Designing a minibinder against a SpoVG family protein

How can one small protein fit a surface that is partly greasy and partly charged? This site on a SpoVG family protein from Rhizobiaceae offers a helix bearing nonpolar and aromatic side chains, beside strands and a loop with polar and acidic groups. Covering nonpolar surface is generally favorable, whereas a polar group that loses its water needs a new partner.

The target sequence is: MQITDFKTIDEPSGGHRAIAVFDLELTDECRLYGLRLLRMRDGRLLTFAPQSGYRRVASFATPLAERITRLALDQYEALTAYDRIRAA

The starting binder, a helical protein of 94 residues, is: SEEEIREAAIKLLEKVSEELGEEENVRKLAELVKEEEEPYEFLKLAKIAMLVSNILLDKYINEHGDERLKELKKEVRRAIRELEREIKEFEASQ

The two are predicted to dock like this:
């Protein structure tokens, strides 16, 4: 399971803040596009599946959702560290 | 071995730096990794560098379709998995 494209953003999303949009190679045979990493008001992180209209196109069981969120957080933190190197 | 992992990661980051030559900050990051002497700190910093490299390679591949960069990205993905494994093993030994 690997992130394939990742972009940091800063947008309101359903009472939370969306801080990244990314694609995910869920398995060698399954790719998902347009997942979002959200920061809740209390600081907790969630990953939302892509939407088509008003509906999420997938849902994840809690253990999988937590693993996806961990991967996305690792990537977000790596880019944040890189941005600090660029600013120096 | 630890030494083999270190040398492979440094070599791969140098290769990424060469292919992404306009990204001077990738070169700076590769040098920071090379200079880190503490094994655990090396693994963590190398993983950061590989995660950054992975996303920058995606950007260049999407913009140019370069098949050589796709192979380099596969190497970077393998390195991330190996570094994650080594970090977990180090943490388990403490």
């Amino acid at each position: 399971m690997q992130i394939t494209d990742f972009k940091t953003i800063d947008e309101p999303s359903g009472g939370h803040r969306a801080i990244a949009v990314f694609d995910l190679e869920l398995t060698d045979e399954c790719r998902l596009y347009g997942l979002r990493l959200l920061r809740m008001r209390d600081g907790r992180l969630l990953t939302f599946a892509p939407q088509s209209g008003y509906r999420r196109v997938a849902s994840f069981a809690t253990p999988l959702a937590e693993r996806i969120t961990r991967l996305a957080l690792d990537q977000y933190e790596a880019l944040t560290a890189y941005d600090r190197i660029r600013a120096a | 071995s630890e030494e083999e992992i270190r040398e492979a990661a440094i070599k791969l980051l140098e290769k990424v730096s060469e292919e992404l030559g306009e990204e001077e900050n990738v070169r700076k990051l590769a040098e920071l990794v090379k200079e880190e002497e503490e094994p655990y700190e090396f693994l963590k910093l190398a993983k950061i560098a590989m995660l950054v490299s992975n996303i920058l390679l995606d950007k260049y591949i999407n913009e140019h379709g370069d098949e050589r960069l796709k192979e380099l990205k596969k190497e970077v993905r393998r390195a991330i998995r190996e570094l994650e494994r080594e970090i977990k093993e180090f943490e388990a030994s403490q």

None of these binders has been made or tested; all structures and binding effects are predictions. Each trial mutates the current lead, which at first is the starting binder.

1. What does L32->G/D58->P do to the design? It ranks lower. Glycine in binder helix 2 gives up leucine's packing on target I85. In helix 3, proline loses aspartate's hydrogen bond to the backbone of target D5 and only grazes Q2. Binder V52 also leaves target A78. Both new residues tend to destabilize helices, so either could be responsible.

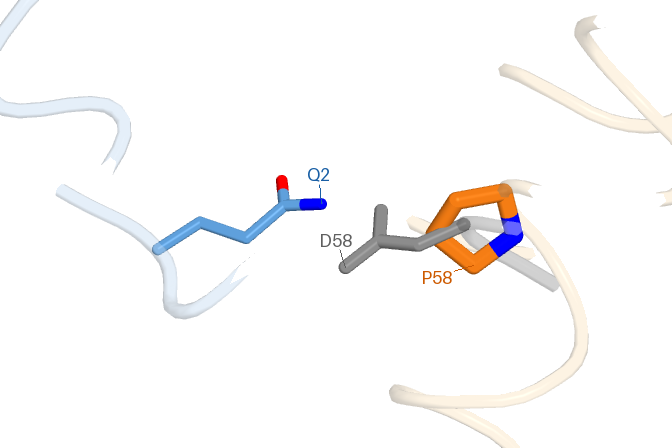
D58->P near target Q2, with the old binder laid onto the new pose, the old side chain gray, the new one orange and target residues blue. Here and below, any dashes link polar atoms that lie close in one sampled model; only those that persist from model to model count as bonds in the text.

2. How does K28->M/N62->Y fare? The variant is predicted to bind far worse. In the current lead, K28 lies against target I85 and N62 hydrogen-bonds to target D5. The mutant cannot be placed reliably on the target, so its contacts cannot show which change matters.

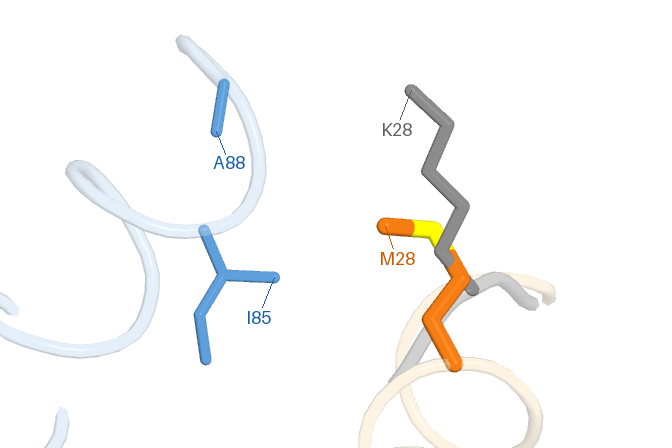
K28->M with target I85 and A88.

3. What follows from L51->S/R77->K? The design ranks far lower, and its placement is uncertain. Binder L51 normally rests on target D74, Q75 and A78, while R77, in binder helix 4, hydrogen-bonds to target Q2 and forms a salt bridge with target E25. Serine offers little nonpolar surface, and lysine keeps the charge but not arginine's broad hydrogen-bonding group. Either loss may contribute.

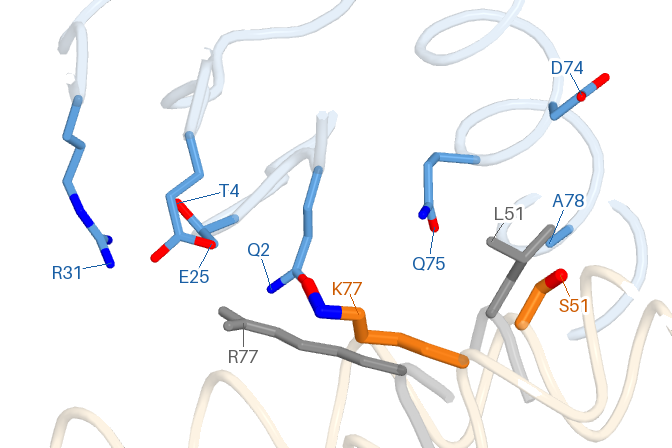
R77->K and L51->S with target Q2, E25, D74, Q75 and A78.

4. Does L32->M alone make a difference? The ranking is essentially unchanged, and leucine stays. Methionine covers target I85 as leucine does, suggesting that either nonpolar chain serves here.

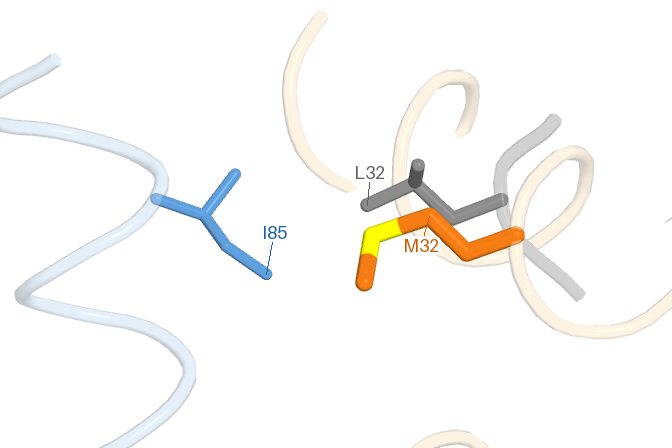
L32->M beside target I85.

5. What about N25->I, in helix 2? It is far inferior by the score. Asparagine sits against target Y82 and R86, but with isoleucine no dependable binding arrangement emerges. A side chain that branches close to the backbone may fit this spot poorly.

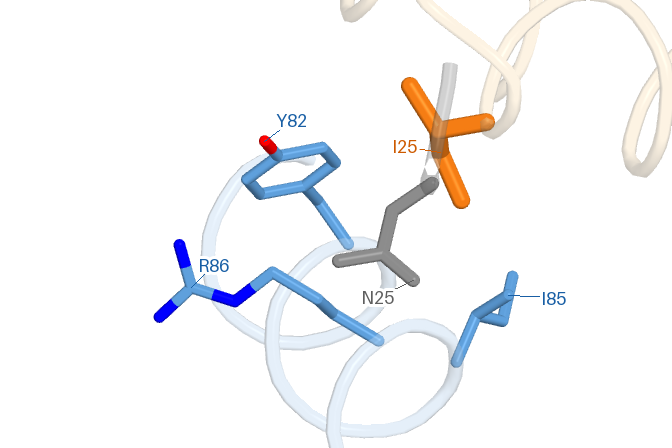
N25->I with target Y82, I85 and R86.

6. Where does L29->E/I48->F/D58->N land? Far lower than the current lead, with no trustworthy model of the complex. Beforehand, binder L29 touches target I85, binder I48 touches target A78, and binder D58 bonds to the backbone of target D5. A charge facing nonpolar surface or a bulky ring could be the trouble, but the effects cannot be separated.

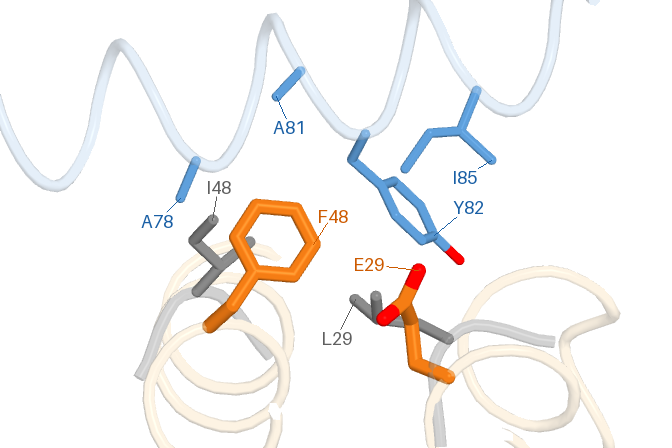
I48->F and L29->E with target A78, A81, Y82 and I85.

7. How does I48->R/R81->Y/E84->I compare? It ranks about level and is not kept. Arginine at 48 reaches target A81 as well as A78, while tyrosine at 81 loses a faint touch on target Q2. Isoleucine at 84 removes a negative charge near target D74 and brushes L71. Binder L29 leaves target I85. Gains and losses may cancel, or all may be small.

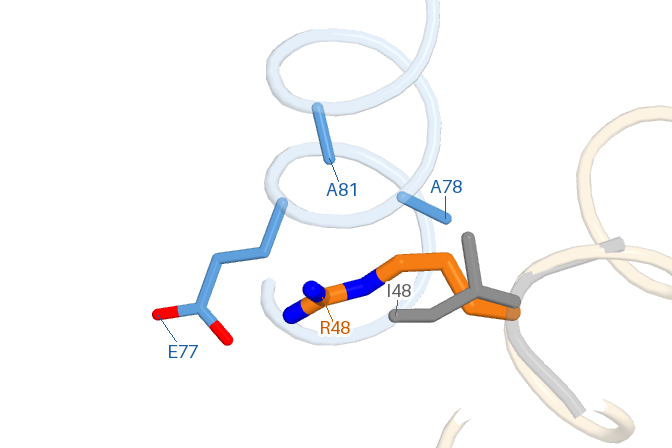
I48->R with target E77, A78 and A81.

8. And I48->M by itself? This design is predicted to bind better and becomes the current lead. Where isoleucine meets only target A78, methionine spans A78 and A81, although binder L29 again comes off target I85. A flexible, uncharged chain plausibly suits the shallow surface of these alanines. Arginine has the same reach in trial 7, so reach alone may not explain the gain.

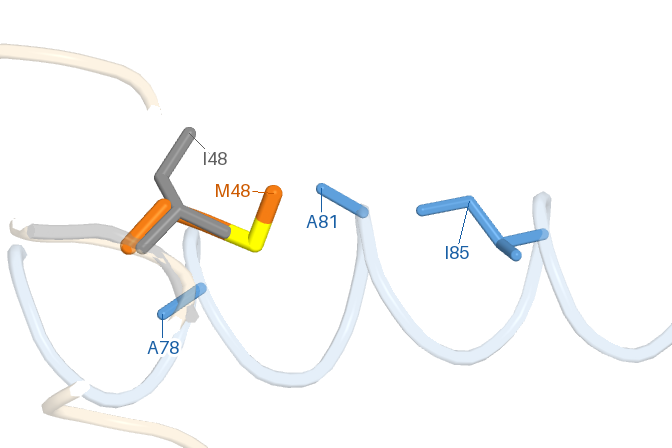
I48->M with target A78, A81 and I85.

9. What happens with N25->G/K59->R? The result is superior by the score, and both mutations carry forward. Glycine only skims target Y82 and R86, where asparagine packs. Arginine lightly touches target F6, whereas lysine has no lasting contact. Binder M48 loses target A81, and binder N62 loses its bond to target D5. These mostly reduced contacts do not explain the improvement, and neither mutation is tested alone.

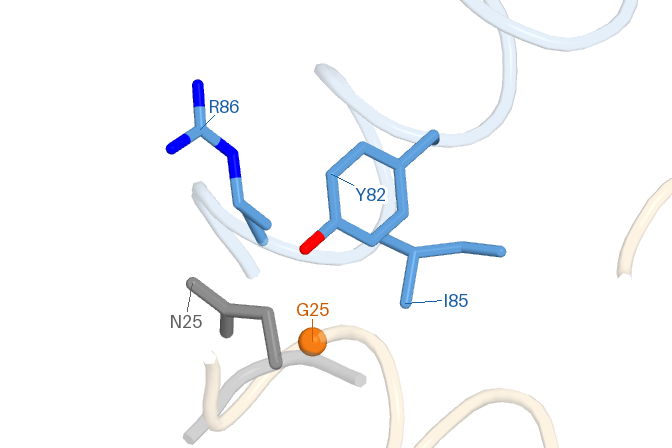
N25->G with target Y82, I85 and R86.

10. How does the current lead respond to G25->P? It ranks lower, so glycine stays. Proline restores packing on target Y82 and R86, and binder E24 gains a hydrogen bond to that tyrosine. More contact evidently need not mean a better design. Taken with the isoleucine result, this hints that position 25 prefers a residue that leaves the backbone freer.

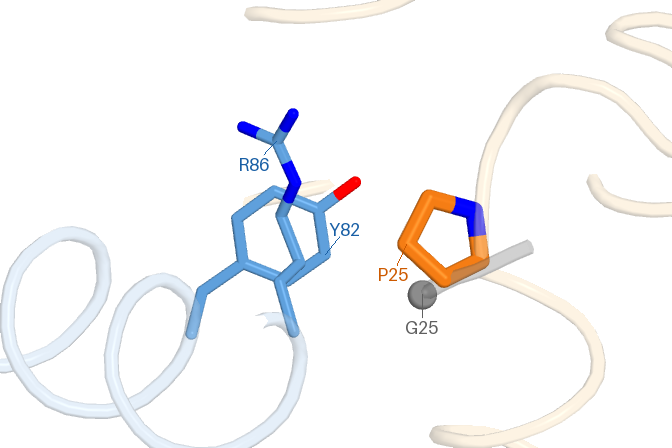
G25->P with target Y82 and R86.

11. What is the effect of V52->L/R81->Y? Predicted binding is far worse. Valine touches target A78 and Y82, but leucine keeps only Y82, and position 81 loses its slight contact with target Q2. Helix 2 suffers too: binder K28, L29 and L32 lose their respective contacts with target A88, Y82 and I85. Since R81->Y also appears in the level-ranking trial 7, the likelier cause is the larger leucine wedging the helices apart.

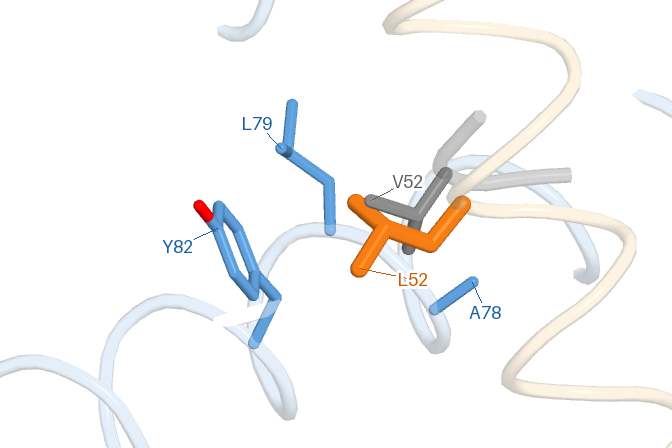
V52->L with target A78, L79 and Y82.

12. What comes of L32->M/L51->I/N54->S? The design ranks higher and takes over as the current lead. Methionine keeps target I85, and isoleucine keeps target D74, Q75 and A78, though without the backbone hydrogen bond to Q75. Serine drops asparagine's bond to the backbone of target I3. Elsewhere, binder D58 now packs against target D5 and binder N62 bonds to it again, while binder K28 and I55 lose target A88 and Q75, respectively. A closer fit around D5 may help, but no single mutation can take the credit.

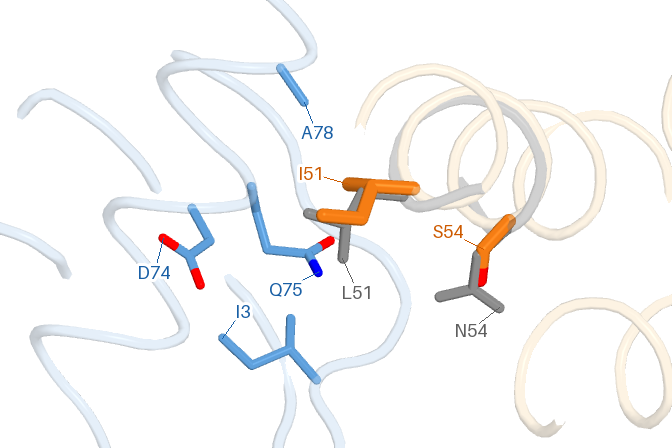
L51->I and N54->S with target I3, D74, Q75 and A78.

13. How does E23->Q/I51->P/I55->V turn out? By the score, it is far inferior. In a binder loop, glutamine loses glutamate's hydrogen bond to target Y82. Proline retains only target A78, and valine trades target F6 for Q75 while keeping L79. Binder L56 leaves target Y82, and the salt bridge from binder R77 to target E25 disappears. Proline may distort helix 3, which would account for such scattered losses.

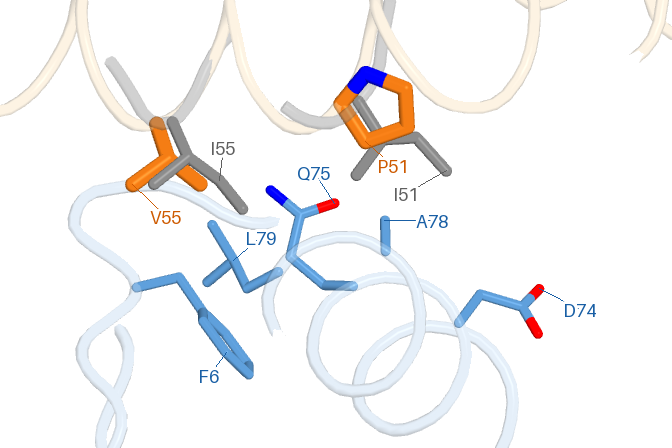
I51->P and I55->V with target F6, D74, Q75, A78 and L79.

14. What if the mutations are I51->E/V52->N/I55->D? The variant is predicted to bind far worse and finds no convincing position on the target. The original side chains form a nonpolar patch over target F6, A78, L79 and Y82. Polar replacements are probably costly to bury there, and glutamate at 51 may also repel target D74.

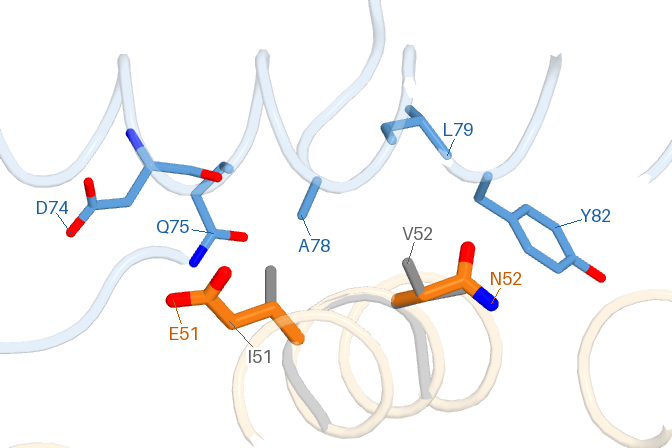
I51->E and V52->N, with the variant laid onto the earlier design's pose, beside target D74, Q75, A78, L79 and Y82.

15. Which way does E23->Q/I51->V move the ranking? The design ranks lower. Glutamine again lacks the bond to target Y82, and the shorter valine holds target Q75 and A78 but no longer reaches D74. Both changes are chemically modest, yet each removes a contact that may matter.

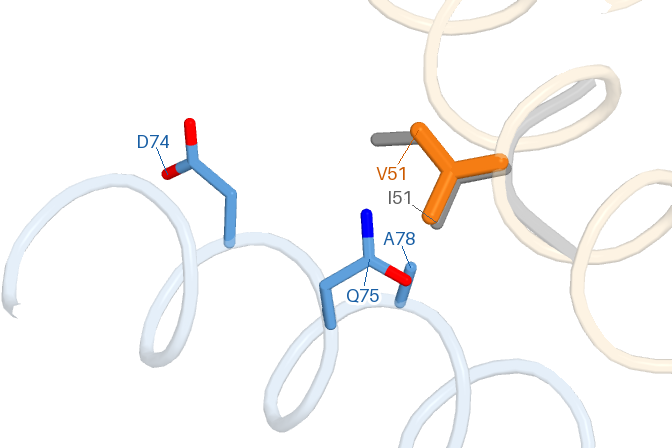
I51->V with target D74, Q75 and A78.

16. What does E23->V/M48->W bring? Worse predicted binding. Valine's side chain cannot hydrogen-bond to target Y82. Tryptophan extends methionine's contact with target A78 to A81, Y82 and I85 and bonds to the A78 backbone, but binder K47 loses its salt bridge with target D74, and binder I51 its packing there. The large ring may displace helix 3, though the loss at 23 could also explain the result.

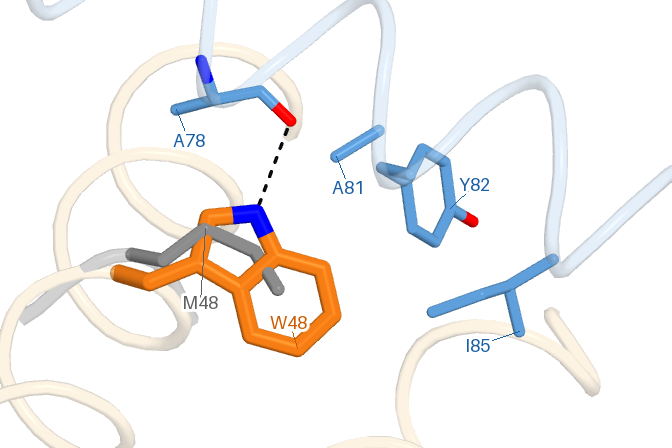
M48->W with target A78, A81, Y82 and I85.

17. Where does M32->W/D58->Y/R77->Y leave the design? It ranks far lower. Tryptophan still covers target I85. Tyrosine at 58 lies on target T4 and D5 without aspartate's backbone bond. Tyrosine at 77 stays against target Q2 and bonds to the backbone of M1, but forfeits the Q2 hydrogen bond and the salt bridge with target E25. Binder R59 gains a bond to the backbone of target F6, while binder N62 loses target D5. The new contacts apparently fail to replace the original polar pairings.

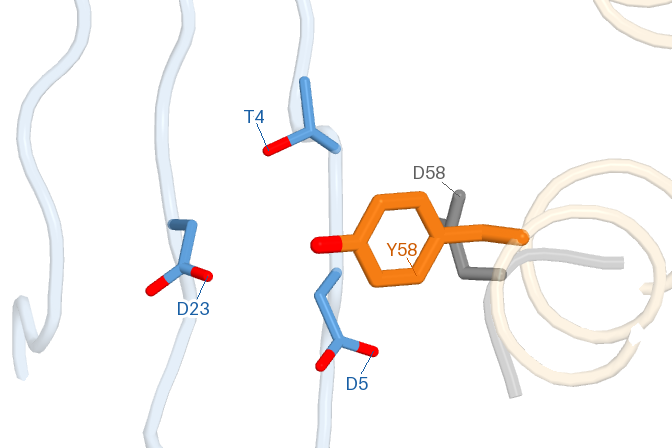
D58->Y with target T4, D5 and D23.

The best design overall comes from trial 12 and carries N25->G/L32->M/I48->M/L51->I/N54->S/K59->R. It is predicted to bind far better than the starting binder, and its interface is modelled with confidence.

Its sequence is: SEEEIREAAIKLLEKVSEELGEEEGVRKLAEMVKEEEEPYEFLKLAKMAMIVSSILLDRYINEHGDERLKELKKEVRRAIRELEREIKEFEASQ

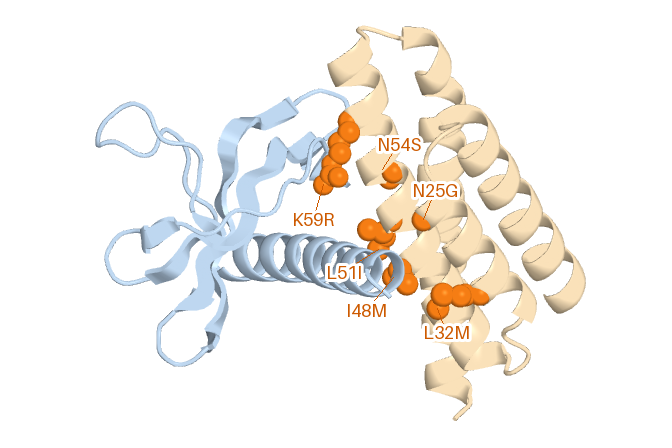
The whole final complex, with the target pale blue, the binder pale orange and side chains that differ from the start as orange spheres.

The predictions favor a nonpolar face of moderately sized side chains on binder helix 3: flexible M48 on target A78, I51 across target D74, Q75 and A78, compact V52 on target A78 and Y82, I55 on target F6 and L79, and L56 on target Y82. Helix 2 adds L29 against that tyrosine and covers target I85 with K28 and either leucine or methionine at 32. Glycine is the preferred residue among those tried at 25.

Around this core, the favored design keeps polar partners: binder E23 for target Y82, binder K47 for target D74, binder D58 and N62 for target D5, and binder R77 for target Q2 and E25. The predictions disfavor isoleucine or proline at 25. With less certainty, because the mutations come in groups, they also argue against proline in helix 3, polar residues at 51, 52 and 55, extra bulk at 52, aromatic rings at 48, and replacing the polar partners at 23, 58, 62 and 77.